Mutations in a minibinder against Hydrogenimonas cytochrome C

The target was cytochrome C from Hydrogenimonas.

Target sequence: MKKIVLTMLIMTGLLCAESYTKADRIKDMHKMAGGMKLIQNGFLYRCPEHSCLIDGAERILGVVKTLETQEMKDFLPEDQKYAYKFGQKSARMIELYAKDLIDSAKSNNMDDALEDYNQILRQCASCHLRLRK

Starting binder sequence: NEEARRRATIAVFSLMLLLRFLRKLYRAYREFGTDEDRIDSVAKLMRKAKRQMRKIIRESGFDLRELVRSFRRNFPSEDDDDDDDLFSDIDDD

Computed backbone of the complex, before any changes:
């Protein structure tokens, strides 16, 4: 009994962590959009002391690490094996720019923060145009 | 050349997204009474983005009307911004 219960817990844990579903992808894209909206609100003076720039970029960082390892084969065009690797690289670039945005906001370098936001936008457009079916 | 055209489209669409946001930022900064240096920085960035878009569009032979239509389809605006006015002067220079 104890050995069977432990085995079932291990197998259940493996199955729950096994795959990245379409629903997970949609939720993560909503989180990305929410993070971008927070960053915009930070620039628009809707938050105290750049807090929404930092919070928005941190939300993006929480999602983008997952995207760096996902293949999303069911989402990609069938003849675009290279495209999923490009998406993973774009996610890594978004990670780097989001970290830079946080540093720029903390240093009150708002021109640099705006350029970091622009670079994140460029990566968002790149993924959407290459990875959409 | 197909890859070059794709990269040019990505570049223009990212500049269009940036211009949407910069216009919103410019309006808010003027309304809020933010310092003049910040307003000027945003205006300069808008002019730079338009100049860069104009260059890419000319070099790639894009039809601006079709490009704006495609952009609105791929990146619908949730705000009431009028993209027609925002991009109207790209072809004029």
């Amino acid at each position: 009994m104890k050995k069977i219960v432990l085995t079932m817990l291990i197998m259940t844990g493996l199955l729950c962590a096994e795959s990245y579903t379409k629903a997970d992808r949609i939720k993560d894209m909503h989180k990305m959009a929410g993070g971008m909206k927070l960053i915009q609100n930070g620039f628009l003076y809707r938050c105290p002391e750049h807090s929404c720039l930092i919070d928005g970029a941190e939300r993006i960082l929480g999602v983008v690490k997952t995207l760096e390892t996902q293949e999303m084969k069911d989402f990609l065009p069938e003849d675009q094996k290279y495209a999923y690797k490009f998406g993973q690289k774009s996610a890594r670039m978004i990670e780097l720019y989001a970290k830079d945005l946080i540093d720029s906001a903390k240093s009150n370098n708002m021109d640099d923060a705006l350029e970091d936001y622009n670079q994140i936008l460029r990566q968002c457009a790149s993924c959407h145009l290459r990875l959409r079916k | 050349n197909e890859e070059a055209r794709r990269r040019a489209t990505i570049a223009v669409f990212s500049l269009m997204l940036l211009l949407r946001f910069l216009r919103k930022l410019y309006r808010a900064y003027r309304e809020f009474g933010t310092d003049e240096d910040r307003i000027d920085s945003v205006a300069k960035l808008m002019r730079k983005a338009k100049r860069q878009m104009r260059k890419i569009i000319r070099e790639s032979g894009f039809d601006l009307r079709e490009l704006v239509r495609s952009f609105r389809r791929n990146f619908p605006s949730e705000d009431d911004d009028d993209d027609d006015d925002l991009f109207s002067d790209i072809d004029d220079d």

All structures and outcomes here were computed predictions, and no binding was measured.

1. The first variant introduced K24F and F32W into helix 1 of the starting binder, the initial reference. K24 had rested against target L44, and F32 against target Y45. Taken together, the mutations were predicted to disfavor binding strongly. The variant could not be placed reliably on the target, so crowding by the larger rings was only a possible explanation. Neither mutation was kept.

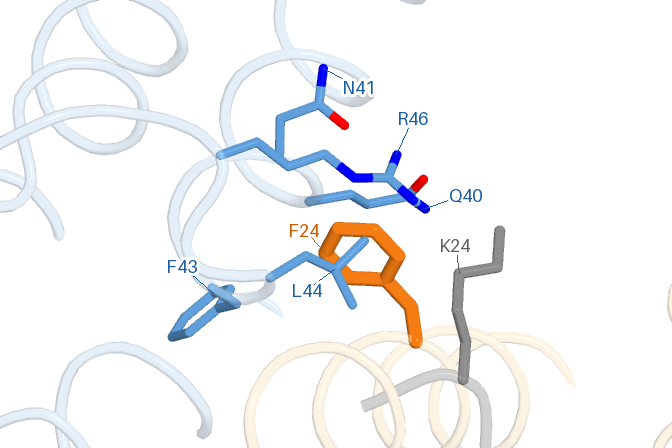
K24F near target Q40, N41, F43, L44 and R46, with the variant laid onto the earlier pose, the old side chain gray, the new one orange and target residues blue. Each close-up shows one of several predicted models, with close polar atoms joined by dashes; the description keeps to bonds found in a majority of the models.

2. R7Q and L25Q also altered helix 1, where R7 had sat near the similarly charged target R130 and L25 had packed against target F43. Their predicted effect was much weaker binding, and they were dropped. No dependable bound arrangement emerged. Putting a polar amide beside an aromatic ring may have cost more than easing the repulsion could repay.

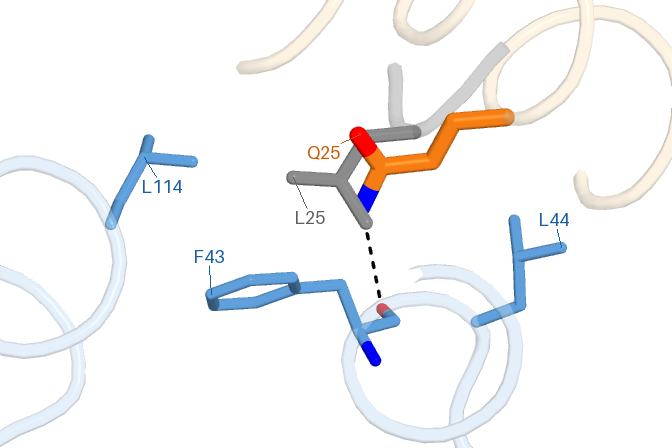
L25Q with target F43, L44 and L114.

3. I10E in helix 1 was paired with N74T in helix 3. I10 had lain against target S126 and L129, while N74 had grazed target L129 and R132. As a result of the pair, predicted affinity was essentially neither gained nor lost, and the reference stood. E10 retained both packing partners and hydrogen-bonded to target S126, perhaps offsetting losses elsewhere: T74 made no lasting contact, and binder K24 left target L44.

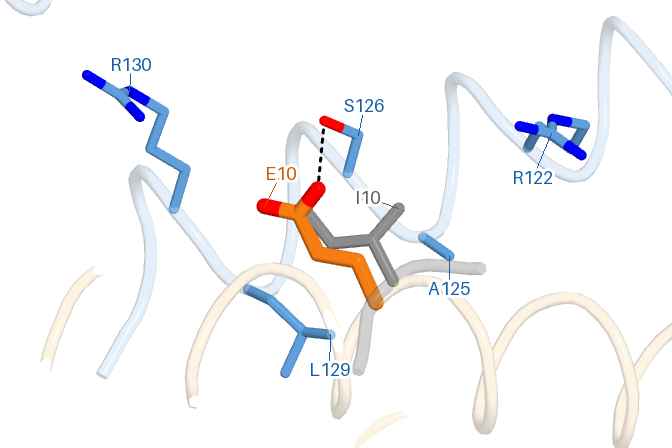
I10E among target R122, A125, S126, L129 and R130.

4. F32K replaced the helix 1 phenylalanine that had leaned on target Y45. Its effect on binding was evaluated, and the prediction was favorable. K32 still packed against that tyrosine, as the methylene groups of a lysine can, so an aromatic ring seemed unnecessary here. The contacts did not explain the gain itself. This variant became the reference.

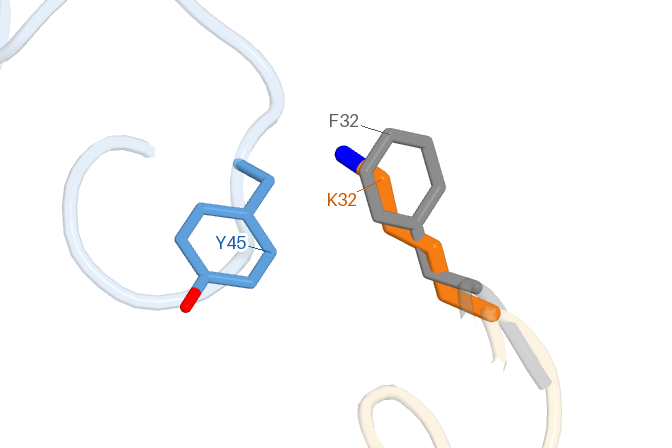
F32K beside target Y45.

5. R6L and A11S changed the early turns of helix 1. R6 had pressed against target R130, bringing like charges together, and A11 had no regular partner. With both built in, the binder was predicted to be a much tighter partner. L6 kept the packing on target R130, S11 brushed target R122, and binder L22 and L25 gained contact with target L114. Relief of repulsion was a plausible cause, although the serine's share was unknown. Both mutations were carried forward.

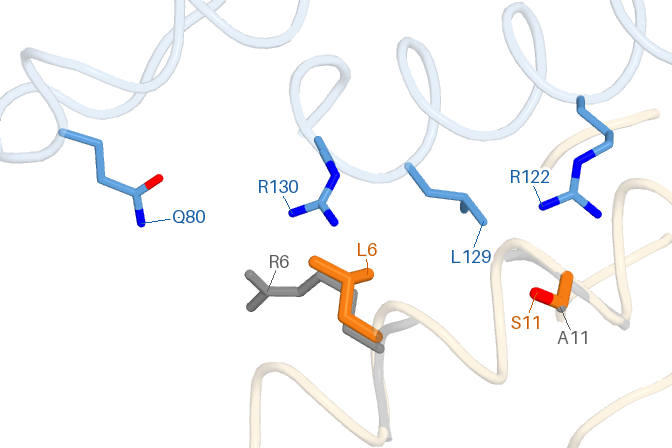
R6L and A11S with target Q80, R122, L129 and R130.

6. R7E, F21L and N74S came next. R7 had been close to target R130, F21 in helix 1 had nestled among target Q40, F43 and Y117, and N74 had skimmed target L129 and R132. Taken as a set, they appeared in the prediction to disfavor binding and were not adopted. E7 formed a salt bridge with target R130, L21 kept the ring's partners, and S74 made a backbone hydrogen bond to target R132. However, binder L22, L25 and L45 all lost target L114, which may have outweighed the new polar bonds.

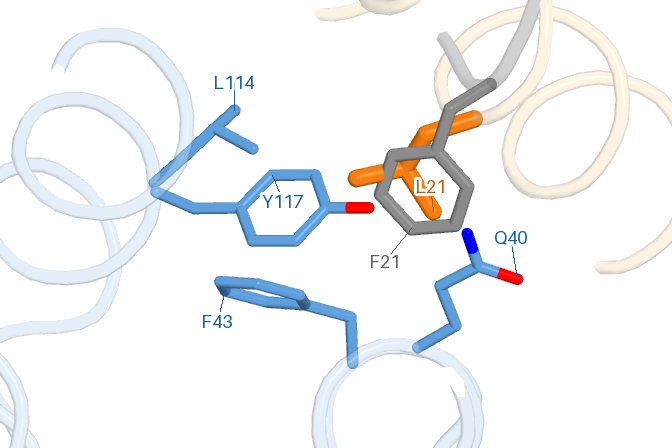
F21L among target Q40, F43, L114 and Y117.

7. I10L and F13M in helix 1 were combined with E78R in a loop. I10 had spanned target A125, S126, L129 and R130, F13 had touched target L129, and E78 had formed a salt bridge with target K37. The expected effect was far weaker binding, so the reference remained. M13 kept its partner, but L10 reached only target S126 and L129, and R78 found no stable contact. The bridge from binder R38 to target D111 also disappeared. Narrower packing and lost charge pairs probably outweighed the contacts gained elsewhere.

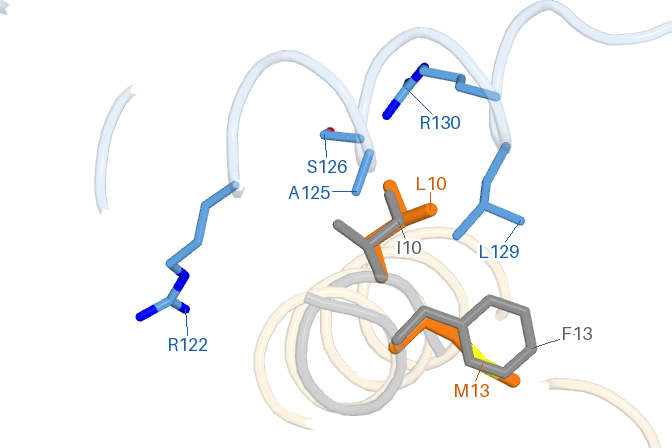
I10L and F13M with target R122, A125, S126, L129 and R130.

8. L15N, F21L and L25M all lay in helix 1. L15 had no consistent partner, F21 had contacted target Q40, F43 and Y117, and L25 had contacted target F43, L44 and L114. As a result of these mutations, predicted affinity was gained, and all three entered the reference. N15 remained unengaged, M25 kept the leucine's partners, and L21 added target L44. Binder S14 gained a hydrogen bond to the backbone of target R122, although binder L22 lost target L114 and binder R38 lost its salt bridge. The smaller leucine and flexible methionine may have fitted this patch well together. Since F21L had also appeared in variant 6, it could not take the credit alone.

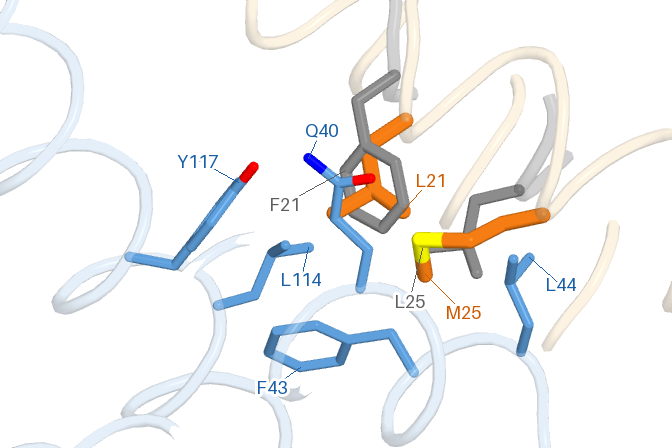
F21L and L25M among target Q40, F43, L44, L114 and Y117.

9. L17M, R38Q and F75H affected helix 1, helix 2 and a loop, respectively. L17 had packed against target L121, R38 had grazed target Y45, and F75 had covered target A125 and H128. The computed verdict on binding was unfavorable, and the set was discarded. M17 added target A125 and Q38 hydrogen-bonded to target Y45, but H75 held only target H128. The more polar ring may have been a poorer cover for the alanine.

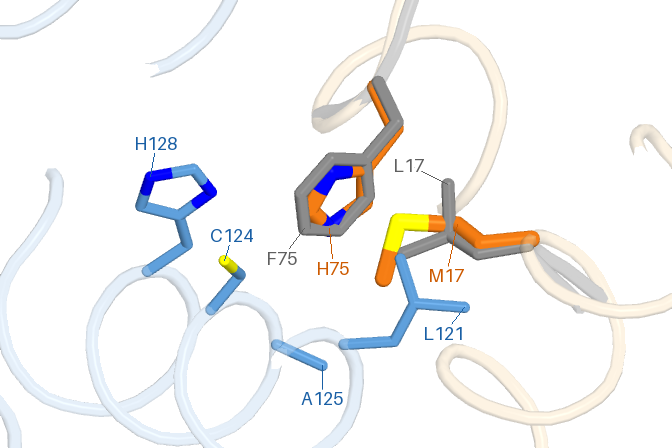
F75H and L17M with target L121, C124, A125 and H128.

10. S88G changed a loop residue in the binder's acidic tail that had no persistent contact with the target. With this mutation, the target was expected to find the binder an essentially unchanged partner. G88 was equally unengaged, which probably explained the indifference. The reference kept its serine.

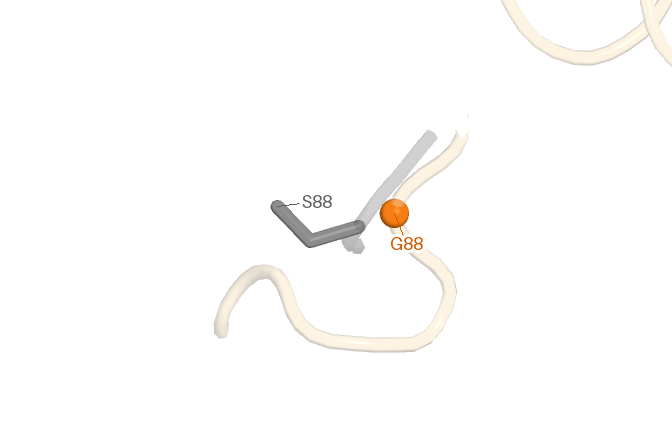
S88G, with no target residue close enough to be drawn.

11. F75E placed a carboxylate where the loop phenylalanine had met target A125 and H128. Taken on its own, it was predicted to disfavor binding and was not retained. E75 had no lasting partner, and helix 1 was also affected: S14 lost its hydrogen bond, L18 left target L121, and L21 left target F43. The phenylalanine thus seemed both to supply nonpolar packing and to help seat that helix.

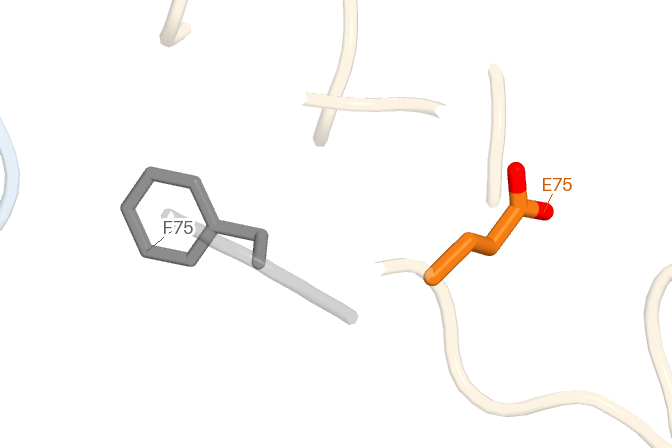
F75E, with the old binder laid onto the new pose and no target residue near enough to be drawn.

12. L21W was paired with N74I. L21 had sat among target Q40, F43, L44 and Y117, and N74 had lightly touched target H128, L129 and R132. The predicted effect was weaker binding, leaving the reference in place. W21 kept the same partners, I74 packed against target L129, and new polar contacts appeared elsewhere. Yet binder I10 lost target A125, binder L18 lost target L121, and binder S14 lost its hydrogen bond. The bulky indole may have shifted helix 1.

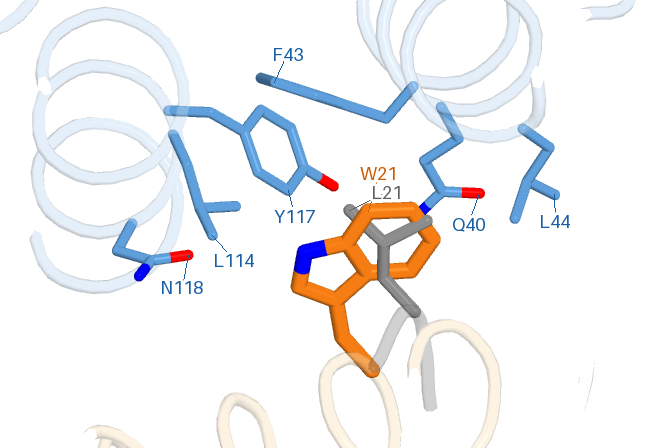
L21W among target Q40, F43, L44, L114, Y117 and N118.

13. L17P accompanied V68I in helix 3. L17 had rested on target L121, whereas V68 had no regular partner. As a result of the pair, much predicted affinity was lost, and neither was kept. P17 still touched target L121 and I68 remained unengaged, but binder S14 lost its hydrogen bond, and binder L18 and F75 parted from target L121 and H128, respectively. Proline lacks the backbone amide hydrogen that a helix uses, so distortion of helix 1 was the likeliest cause.

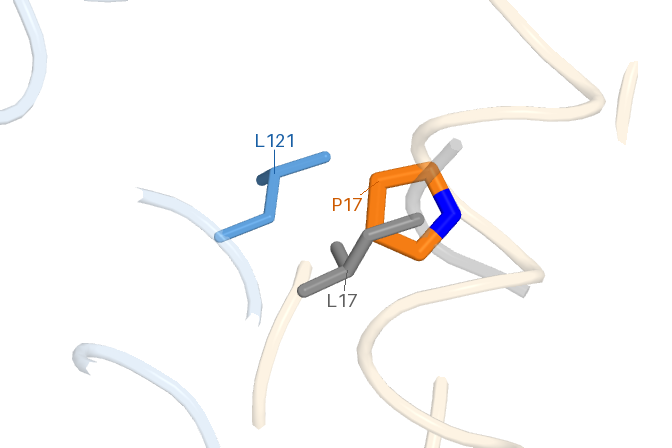
L17P beside target L121.

14. A8G in helix 1 joined E66D and N74S in helix 3. Of the old residues only N74 had reached the target, brushing its H128, L129 and R132. The set was evaluated for binding, and the computed call was about neutral. G8 and D66 made no stable contact, and S74 only skimmed target H128. These positions seemed to contribute little to recognition, and the reference was unchanged.

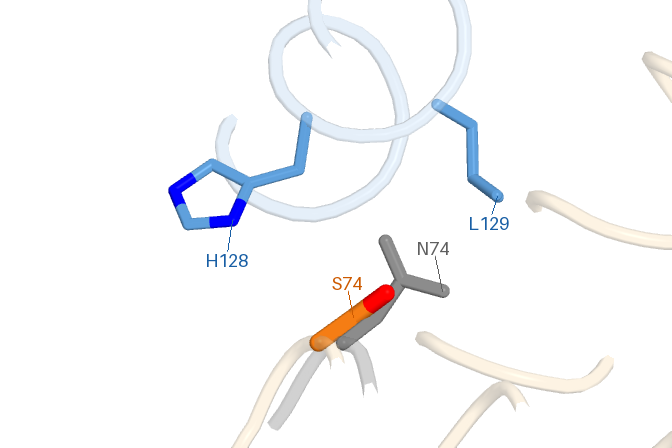
N74S near target H128 and L129.

15. F13M, S14M and R38L were made together. F13 had packed against target L129, S14 had touched target R122 and hydrogen-bonded to its backbone, and R38 had grazed target Y45. With these built in, the binder was predicted to be a much looser partner, and they were dropped. M13 and L38 kept their predecessors' contacts, while M14 packed against target L121 and R122 without the hydrogen bond. A small hydroxyl side chain may have suited that close approach better, though removing the ring at position 13 could also have mattered.

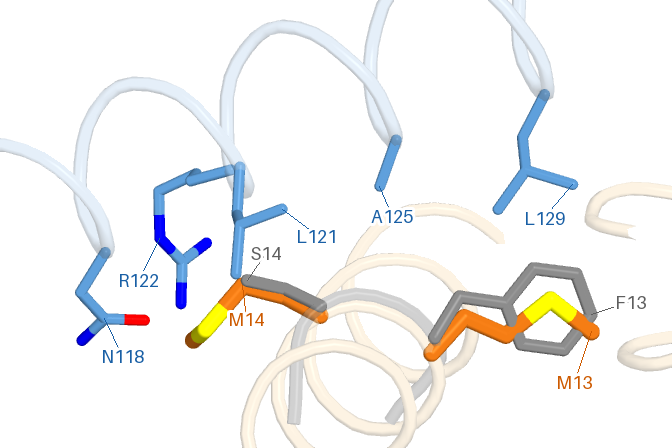
S14M and F13M with target N118, L121, R122, A125 and L129.

16. L6F, L18E and R38N followed. L6 had contacted target L129 and R130, L18 in helix 1 had contacted target N118 and L121, and R38 had just reached target Y45. Taken together, they appeared in the prediction to disfavor binding strongly and were set aside. F6 and N38 preserved the old contacts. E18 hydrogen-bonded to target N118 but left target L121, binder I10 lost target A125 and L129, and binder S14 lost its hydrogen bond. A charge beside a nonpolar patch, added bulk at position 6, or both may have unseated the helix.

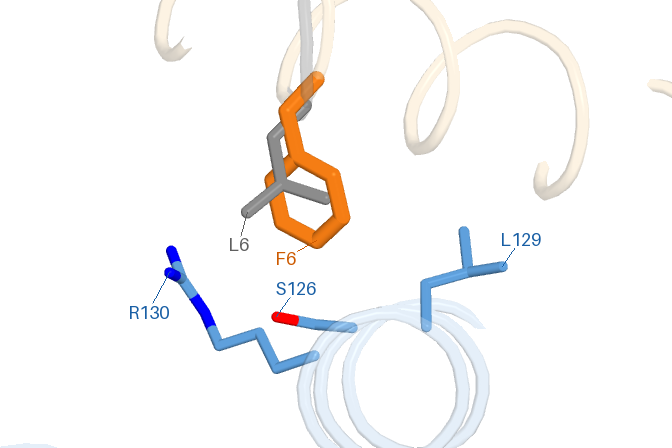
L6F with target S126, L129 and R130.

17. L17Q was combined with the loop mutation S77D. L17 had lain against target L121, and S77 had no steady partner. The expected effect was weaker binding, so the reference stood. Q17 still met target L121 and D77 remained unengaged, but the hydrogen bond from binder S14 was lost. A polar amide was probably a poorer match for the target's leucine.

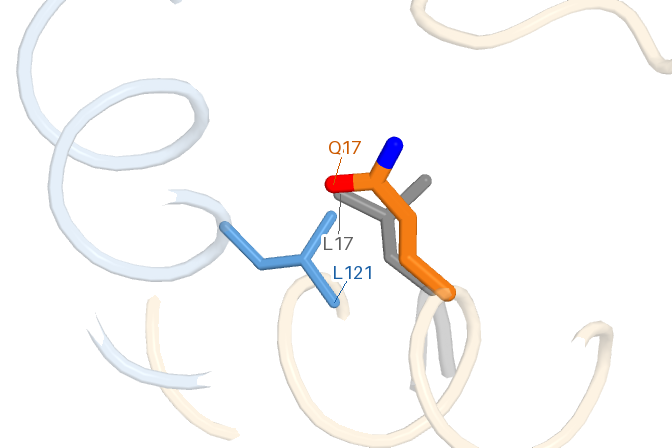
L17Q beside target L121.

18. L6T, T9I and I10Y altered neighboring turns of helix 1. All three old residues had packed against target L129; L6 had also touched target R130, and I10 target A125, S126 and R130. As a result of the mutations, predicted affinity was lost, and none was adopted. T6 and I9 made only glancing contacts, Y10 no longer reached target R130, and binder S14 lost its hydrogen bond. The new shapes seemed to fit this stretch less closely.

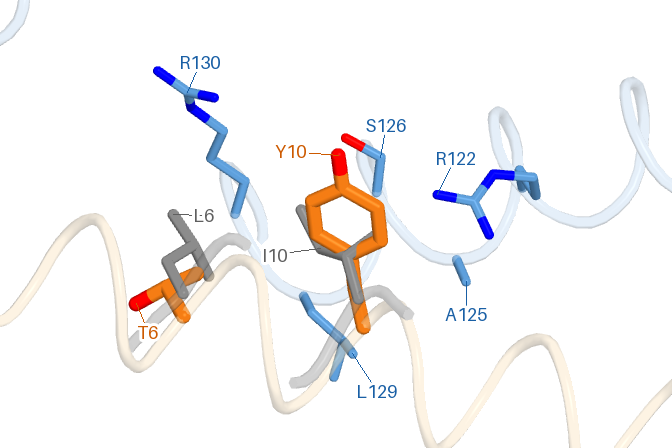
I10Y and L6T among target R122, A125, S126, L129 and R130.

The best design overall was variant 8, which carried R6L, A11S, L15N, F21L, L25M and F32K. It was predicted to bind far better than the starting binder, and its interface was modelled with confidence.

Final binder sequence: NEEARLRATISVFSNMLLLRLLRKMYRAYREKGTDEDRIDSVAKLMRKAKRQMRKIIRESGFDLRELVRSFRRNFPSEDDDDDDDLFSDIDDD

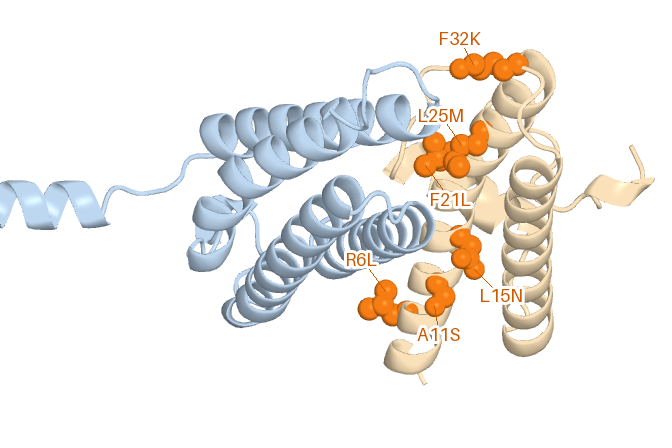
The whole final complex, with the target pale blue, the binder pale orange and the side chains that differ from the start shown as orange spheres.

The predictions favored a largely nonpolar face along binder helix 1. At one end, L6, T9, I10 and F13 gathered around target L129, with leucine in place of arginine at position 6, beside target R130, and with binder E3 forming a salt bridge to that target arginine. In the middle, the small S14 hydrogen-bonded to the backbone of target R122, and L17 and L18 covered target L121. Farther along, the medium-sized L21 and M25 fitted the patch of target F43, L44, L114 and Y117, while binder Y29 bonded to the backbone of target F43 and packed against target Y45. Single mutations supported lysine over phenylalanine at binder position 32, and phenylalanine over glutamate at loop position 75, facing target A125 and H128. The other preferences rested on combined mutations or on contacts alone and were less certain.

The predictions went against variants with proline in helix 1, polar replacements at binder positions 17, 18, 25 or 75, methionine at 13, or bulkier residues such as tyrosine at 10, methionine at 14 and tryptophan at 21. Polarity was not always penalized, since glutamate at position 10 was tolerated when it kept its packing. New hydrogen bonds and salt bridges, however, repeatedly failed to improve predicted binding in variants that gave up nonpolar packing.